Substitutions in an antibody Fv against a Lysinibacillus DUF4351 domain-containing protein

Target sequence: MTLAEILRNEGREEGRQEGRQEGEMQALSRMTIIQLTQKFGELPEKLKHRISQANIEALNQIVSNIFTFSDLDEVKGYLFQ

Starting Fv: VH: QVQLVQSGAEVKKPGSSVKVSCKASGGVIRRSRVSWVRQAPGQGLEWMGWIKSIQRSTNYAQKFQGRVIITADESSNTAYMELNSLKSEDTAVYYCAKGQEGSGSYGGSTSRDGFGIWGQGTMVTVSS VL: DIVLTQTPLSLPVSLGDQASISCRSSQSLDDEDGTPVLHWYLQKPGQSPKLLIYKVSNRASGVPDRFSGSGSGTDFTLKISRVEAEDLGVYFCSQVDYSFRYTFGAGTKLELK

Modelled complex:
Amino acid sequence: MTLAEILRNEGREEGRQEGRQEGEMQALSRMTIIQLTQKFGELPEKLKHRISQANIEALNQIVSNIFTFSDLDEVKGYLFQ
Amino acid sequence: QVQLVQSGAEVKKPGSSVKVSCKASGGVIRRSRVSWVRQAPGQGLEWMGWIKSIQRSTNYAQKFQGRVIITADESSNTAYMELNSLKSEDTAVYYCAKGQEGSGSYGGSTSRDGFGIWGQGTMVTVSS
Amino acid sequence: DIVLTQTPLSLPVSLGDQASISCRSSQSLDDEDGTPVLHWYLQKPGQSPKLLIYKVSNRASGVPDRFSGSGSGTDFTLKISRVEAEDLGVYFCSQVDYSFRYTFGAGTKLELK
């Protein structure tokens, strides 16, 4: 196995990991928007955008607590930090 | 109409603890934040903390962190505030307060609501 | 925590006067997509506080239209167009942030000259 072959394999594997992580975040943010829309109705566009940019920890906390939220301000509390 | 009824006045010695109750009627407290606010004689209002019992969540003002414990008993629809290591500066009227019913989703109050519902207050006097 | 500064601390009036009370916050209360969350209370002697105005300008149930609130950013005002005897007492502004922590102004005592 040549050095060139090793470097190509490493670059190919890094691309798969990055794509998997990006896909997981996009799926979780989409599911978060779907669940919040079911509970609160149509969400403001700015809020949907912030959810799409949120990290996985914030999204998981929103989903874990969604049944106890009284309003969208509790959702914003996880996003504005 | 939700009403909040608090326990009676108390006289305490420095170093002791007090536990004030706040019973709700005409609605349930589990989905709302129940706050405690105190007022020393001739002074302003000071927020101490809240409980939202459906979340098992509390939040305490920094000044009271480590001395205050806010709890709720959903079966009796009652919130409690316990203040430990009492000092003469803790002499005050203690209020429980919450947002208006129905202002939030599913019959609770919104998370940043004003205090539309107040208890009658409980005077706690700390004297040596 | 956000500090609210009220001015004046004492406001002597005659019945029928217009009254104006200021509340200034240590940082902007502006919200990206909503009205700032600033509330006003009146406390009459021997009574619990009563909510007058919520979210800057909304009158609570049963509050007469002579009470109005306004402001944005760091500067907020409560106005009473014609003071009546029942309006005497101490007025507090309050805010609650996205960490759901409340703070109060020190109060403004509205009293007869």
């Amino acid at each position: 196995m040549t050095l060139a072959e090793i470097l190509r394999n490493e670059g190919r594997e890094e691309g798969r990991q990055e794509g998997r992580q990006e896909g997981e975040m996009q799926a979780l943010s989409r599911m978060t928007i779907i669940q919040l829309t079911q509970k609160f109705g149509e969400l403001p566009e700015k809020l949907k955008h912030r959810i799409s940019q949120a990290n996985i920890e914030a999204l998981n906390q929103i989903v874990s607590n969604i049944f106890t939220f009284s309003d969208l301000d509790e959702v914003k509390g996880y996003l504005f930090q | 109409q939700v009403q909040l009824v608090q326990s009676g006045a108390e006289v305490k010695k420095p170093g002791s603890s007090v536990k004030v109750s706040c019973k709700a009627s005409g609605g349930v407290i589990r989905r709302s934040r129940v706050s405690w606010v105190r007022q020393a004689p001739g002074q302003g209002l000071e927020w101490m903390g809240w409980i939202k019992s459906i979340q098992r969540s509390t939040n305490y003002a920094q000044k009271f962190q480590g001395r205050v414990i806010i709890t709720a008993d959903e079966s009796s629809n009652t919130a409690y505030m316990e203040l430990n290591s009492l000092k003469s500066e803790d002499t005050a009227v203690y209020y429980c307060a919450k947002g208006q019913e129905g202002s939030g989703s599913y019959g609770g109050s919104t998370s940043r609501d004003g205090f539309g519902i107040w208890g009658q207050g409980t005077m706690v006097t700390v004297s040596s | 925590d956000i500090v609210l500064t009220q001015t004046p601390l004492s406001l002597p009036v005659s019945l029928g006067d217009q009254a104006s009370i200021s509340c200034r916050s240590s940082q902007s209360l502006d919200d990206e997509d909503g009205t700032p969350v600033l509330h006003w209370y009146l406390q009459k002697p021997g009574q619990s506080p009563k909510l007058l105005i919520y979210k800057v300008s909304n009158r609570a149930s049963g509050v007469p239209d002579r009470f109005s609130g306004s402001g944005s950013g760091t500067d907020f005002t409560l106005k009473i167009s014609r003071v009546e005897a029942e309006d005497l007492g101490v007025y507090f502004c309050s805010q609650v942030d996205y960490s759901f922590r409340y703070t109060f102004g020190a109060g403004t005592k509205l009293e007869l000259k």

The site centres on target residues Thr68 to Phe80, including the acidic Asp71, Asp73 and Glu74. Antibody residues carry H: (heavy) or L: (light) and are numbered sequentially along each chain; target residues have no prefix. Every structure and binding effect here is computed, not measured. Each candidate modifies the template, the best design so far.

1. H:Arg33 forms a salt bridge with Glu74, H:Ser105 a backbone hydrogen bond with Ser70, and H:Tyr106 rests against Lys39. What follows from H:R33A, H:S105A and H:Y106L, plus H:S109F? The candidate is predicted to bind far more weakly. No reliable pose emerges; losing the salt bridge may contribute.

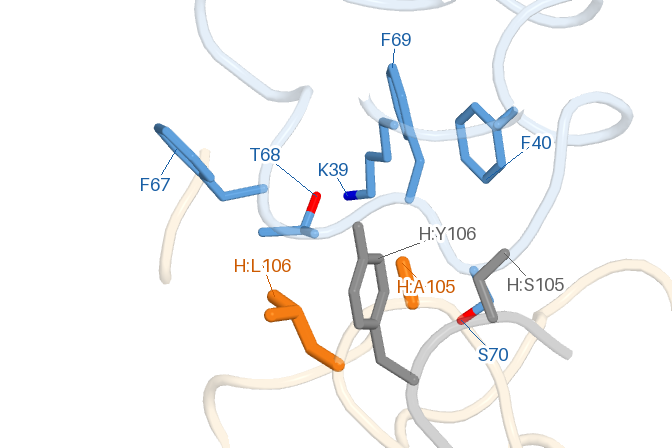
H:Y106L and H:S105A near Lys39 and Ser70, with old side chains gray, new ones orange and target residues blue. Throughout, dashed lines are the polar contacts of just the one model drawn; a bond that most other predictions lack is treated as absent in the text.

2. H:Arg31 grazes Phe67 and Ser70, H:Gln55 hydrogen-bonds to Thr68 and Glu74, H:Ser111 bonds to Asp71, and L:Asp33 pairs with Lys76. How do H:R31V, H:Q55R, H:S111G and L:D33S fare? The modelled interface deteriorates sharply. Its geometry is uncertain, perhaps because several polar partners change together.

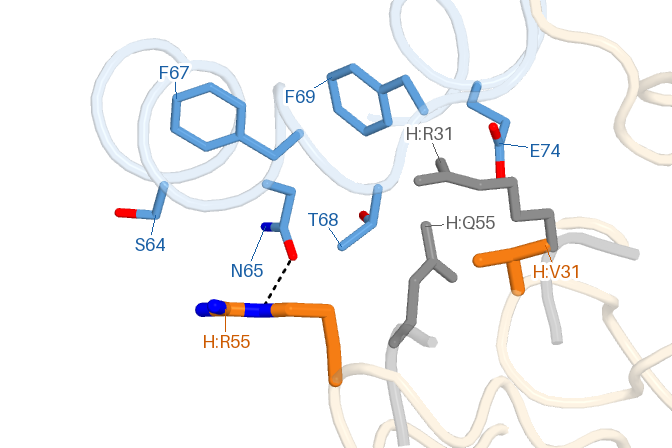
H:Q55R and H:R31V near Phe67, Thr68 and Glu74.

3. What about H:R31W and L:E32Y, which replaces a salt bridge to Arg50, with H:G99V and H:E101R at noncontacting positions? This candidate is predicted to bind better and becomes the template. H:Trp31 lies against Thr68 and makes a backbone hydrogen bond with Ser70, while L:Tyr32 covers Lys46, Leu47 and Phe80. CDR-H3 gains backbone bonds to Asp73, although the Lys39 contact and Lys76 salt bridge disappear. Aromatic packing plausibly helps, but no substitution is isolated.

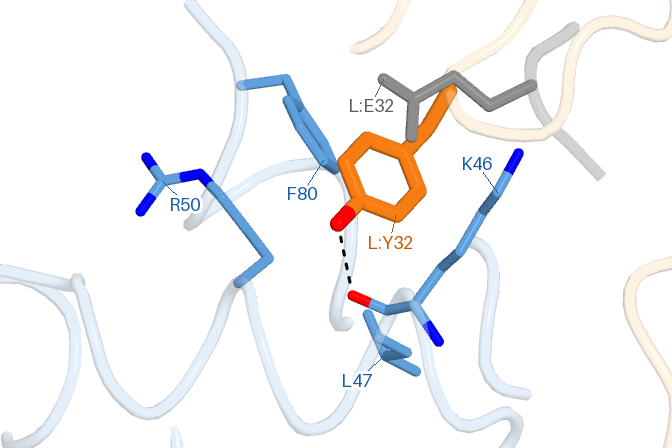
L:E32Y among Lys46, Leu47, Arg50 and Phe80.

4. H:Gly107 and H:Gly108 skim Leu72, and L:Asp33 brushes Lys46 beside the packed L:Tyr32. What do H:G107L, H:G108F, L:Y32R and L:D33N do? The Fv is predicted to bind much worse and cannot be placed confidently. Bulk may distort CDR-H3, or Lys46 may repel the arginine.

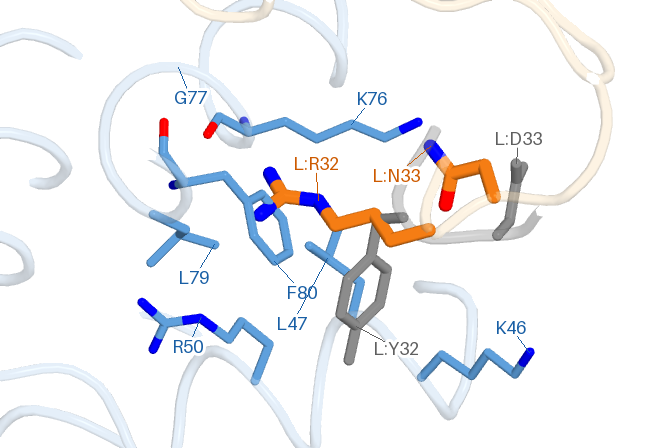
L:Y32R and L:D33N, overlaid on the template's pose, near Lys46, Lys76 and Phe80.

5. H:Trp31 and H:Ile54 both touch Thr68, while H:Ser109 sits loosely near Asp73. How do H:W31T, H:I54L and H:S109N perform with L:Y32W at the Phe80 patch? The candidate is predicted to bind far more weakly. L:Trp32 keeps the tyrosine's partners, but the pose shifts, the new heavy-chain residues make no stable contact, and H:Gln55 loses its hydrogen bonds. Releasing Thr68 is a likely cause.

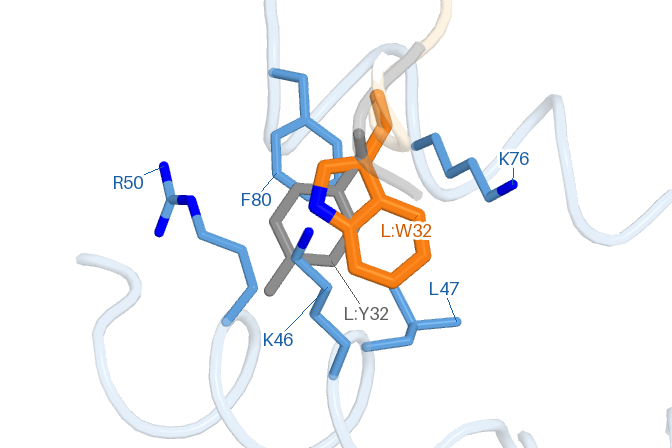
L:Y32W beside Lys46, Leu47 and Phe80.

6. H:Gly108 only brushes Asp71 and Leu72. What does H:G108R do alone? The modelled interface improves, and the substitution joins the template. The arginine still just grazes those residues, while L:Asp31 gains contact with Lys76. Positive charge may suit this acidic region, though the local contacts do not explain the gain.

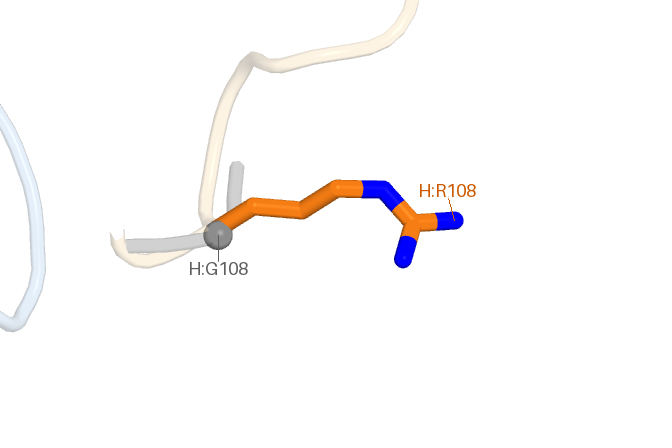
H:G108R, with no target residue near enough to draw.

7. H:Thr110 hydrogen-bonds to Asp71 and Asp73. What happens with H:T110Y, plus H:S32D and L:Y102R at noncontacting positions? The candidate is predicted to bind more tightly, and all three carry forward. H:Tyr110 retains the backbone bonds and lies against Ser70 and Asp71. Its broader surface may help, although the other two, still out of contact, could act indirectly.

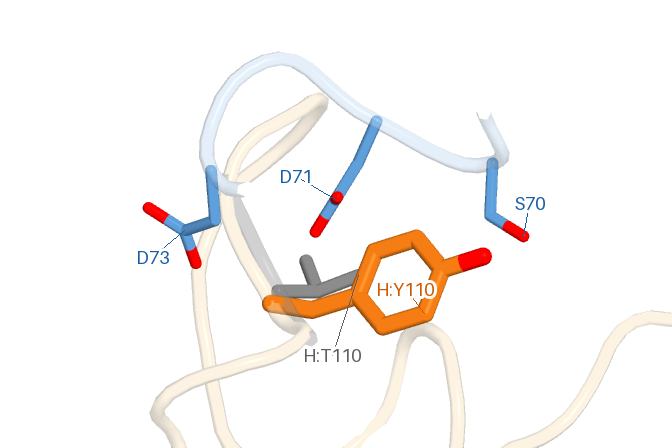
H:T110Y beside Ser70, Asp71 and Asp73.

8. In this template, H:Arg108 packs against Phe40 and Leu72 and hydrogen-bonds to the backbones of Phe40, Glu42 and Leu72. L:Tyr32 meets Lys46 and Phe80, L:Asp33 grazes Lys46, and L:Tyr98 meets Lys76 and Phe80. What of H:R108V, L:Y32I, L:D33Q and L:Y98W? The Fv is predicted to bind worse. L:Trp98 touches more target, but H:Val108 keeps only Leu72 and L:Ile32 loses Phe80, suggesting that both lack reach.

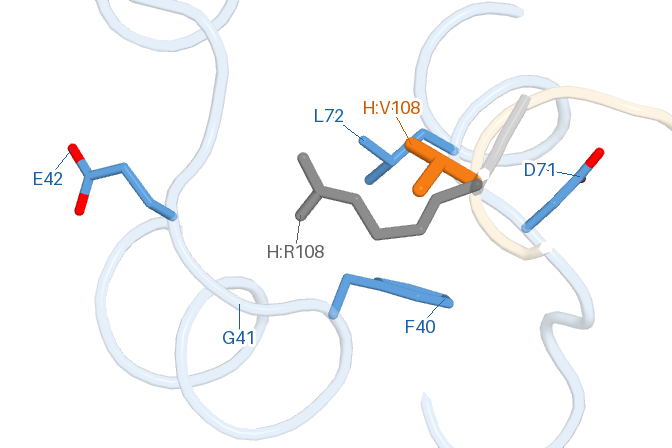
H:R108V near Phe40, Glu42 and Leu72.

9. How do H:R33N, H:S109R and L:Y32L fare, replacing a Glu74 partner, a loosely placed serine and the ring on Phe80? The modelled interface deteriorates greatly. L:Leu32 packs broadly, but H:Asn33 loses the salt bridge and H:Arg109, touching Asp73, brings positive charge near Lys76. Electrostatics probably contribute.

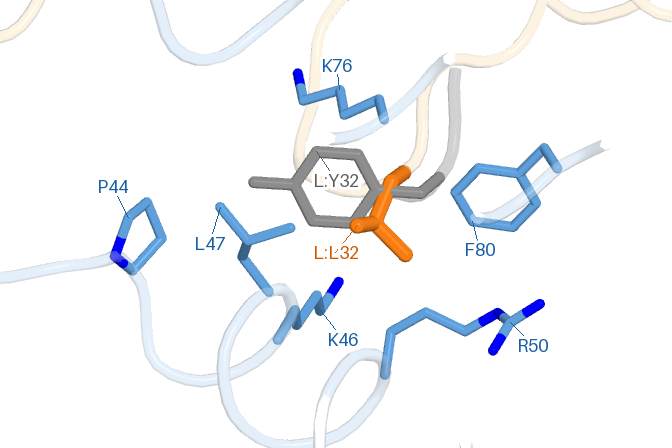
L:Y32L among Lys46, Leu47, Arg50 and Phe80.

10. L:Asp31 now forms a salt bridge with Lys76. What results from L:D31N with H:R108D, H:Y110V and L:Y32E, at positions touching Phe40, Ser70 and Lys46 respectively? The candidate is predicted to bind more weakly. All four contacts vanish, and a new salt bridge from H:Arg101 to Asp71 apparently cannot compensate.

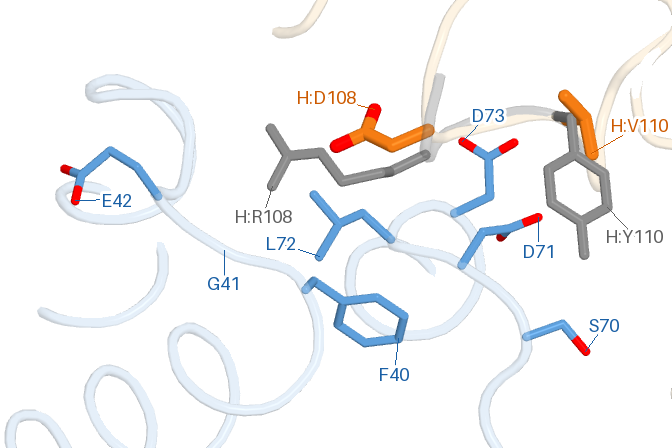
H:R108D and H:Y110V near Phe40, Glu42, Asp71 and Asp73.

11. H:Arg101 grazes Ser70, H:Ser109 skims Asp73 and Lys76, and H:Tyr110 and L:Tyr32 pack as before. What do H:R101L, H:S109D, H:Y110S and L:Y32H bring? The Fv is predicted to bind worse. H:Asp109 pairs with Lys76 but approaches the like-charged Asp73. H:Ser110 keeps only a backbone bond to Asp71, and L:His32 only Phe80, so reduced packing may matter too.

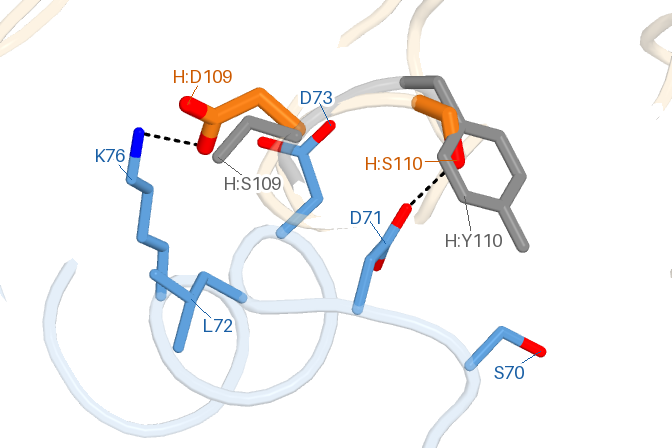
H:Y110S and H:S109D near Asp71, Asp73 and Lys76.

12. What if H:R108L replaces the arginine reaching Phe40 and Glu42, while L:D31N, L:Y32L and L:D33I alter the loop facing Lys46 and Lys76? The modelled interface deteriorates. H:Leu108 preserves packing and L:Ile33 adds some, but the bonds to Phe40 and Glu42 and the Lys76 salt bridge are gone. Hydrophobic contact seems an inadequate replacement.

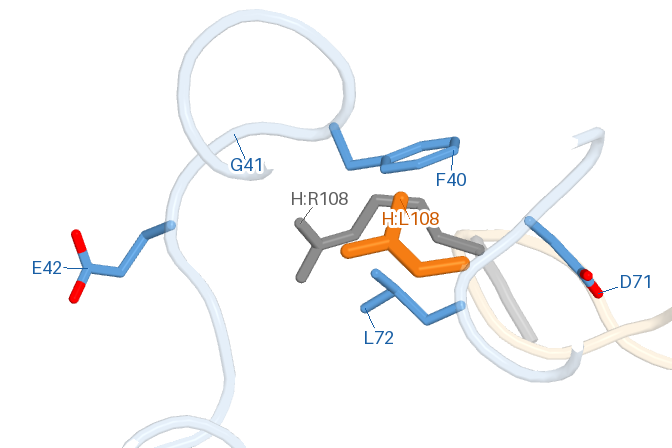
H:R108L beside Phe40, Glu42 and Leu72.

13. H:Lys52 bonds to Thr68, Ser70 and Glu74, H:Ser111 to Asp71 and Asp73, and L:Phe100 rests on Asp73 and Glu74. How do H:K52Y, H:S111N and L:F100R perform? The candidate is predicted to bind far worse. Without a dependable pose, disruption of the central polar network is only a plausible explanation.

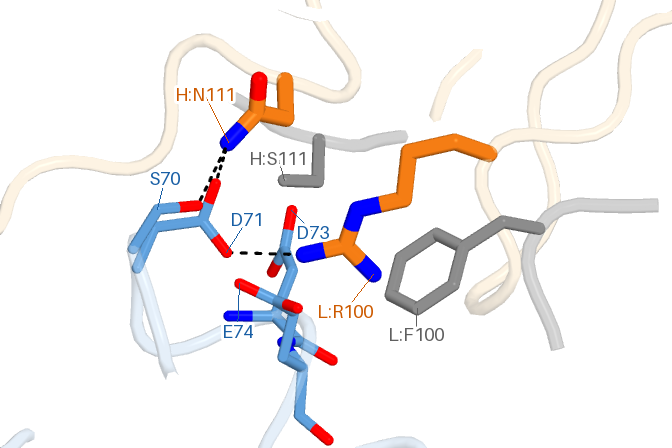
H:S111N and L:F100R near Asp71, Asp73 and Glu74.

14. H:Arg112 lies against Asp73, which H:Ser109 brushes. What follows from H:S109L and H:R112Q, with L:D31L and L:Y32P replacing partners of Lys76 and Lys46? The Fv is predicted to bind much more weakly. H:Gln112 retains its contacts and H:Leu109 meets Leu72, but both light-chain positions release their lysines. Lost charges and a proline-constrained loop may be responsible.

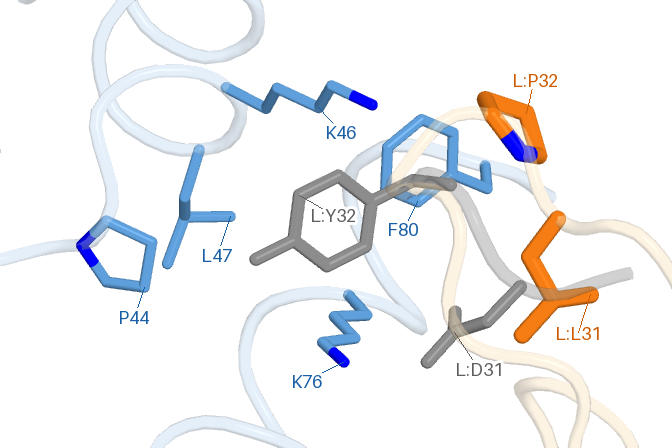
L:Y32P and L:D31L near Lys46, Lys76 and Phe80.

15. L:Phe100 covers Asp73 and Glu74. What does L:F100N do alone? The candidate is predicted to bind worse. Asparagine makes no lasting contact, suggesting that a large ring supplies useful packing even against acidic residues.

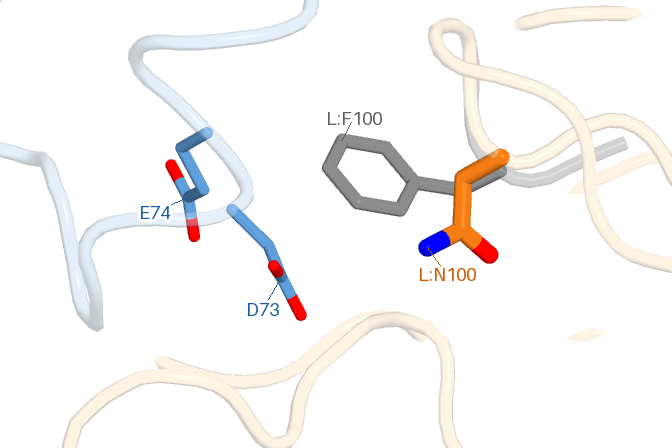
L:F100N beside Asp73 and Glu74.

The best design is candidate 7, predicted to bind far better than the start, with a confidently modelled interface. It carries H:R31W, H:S32D, H:G99V, H:E101R, H:G108R, H:T110Y, L:E32Y and L:Y102R.

Final Fv: VH: QVQLVQSGAEVKKPGSSVKVSCKASGGVIRWDRVSWVRQAPGQGLEWMGWIKSIQRSTNYAQKFQGRVIITADESSNTAYMELNSLKSEDTAVYYCAKVQRGSGSYGRSYSRDGFGIWGQGTMVTVSS VL: DIVLTQTPLSLPVSLGDQASISCRSSQSLDDYDGTPVLHWYLQKPGQSPKLLIYKVSNRASGVPDRFSGSGSGTDFTLKISRVEAEDLGVYFCSQVDYSFRRTFGAGTKLELK

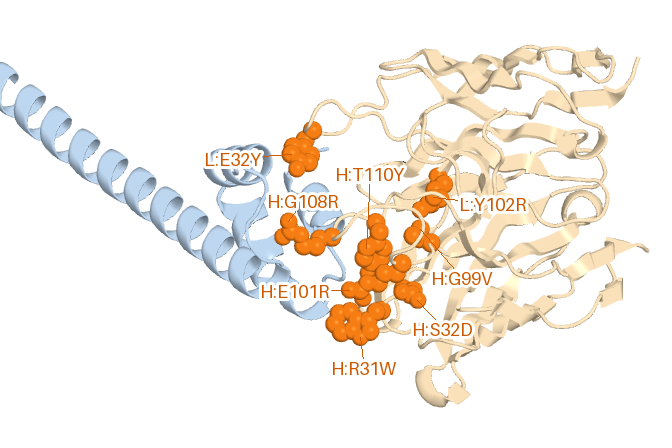
The final complex, with the target pale blue, the binder pale orange and substituted side chains as orange spheres.

The predictions favor a polar core: H:Arg33 and H:Lys52 supply positive charge to Glu74, H:Gln55 bonds to Thr68 and Glu74, and H:Tyr110 through H:Arg112 hold Asp71 and Asp73 through backbone bonds. Around it, they favor a long, positive hydrogen-bond donor at H:108, an acid at L:31 facing Lys76, and H:Ile54 against Thr68. Aromatic rings suit H:31 on Thr68, H:110 on Ser70, L:32 and L:98 on Phe80, and L:100 on Asp73 and Glu74.

Only H:Arg108 and L:Phe100 are supported by single substitutions; the rest is inferred from contacts and combined changes. The predictions discourage removing Glu74's partners, shrinking the contacting rings, and placing either charge at H:109, between Asp73 and Lys76.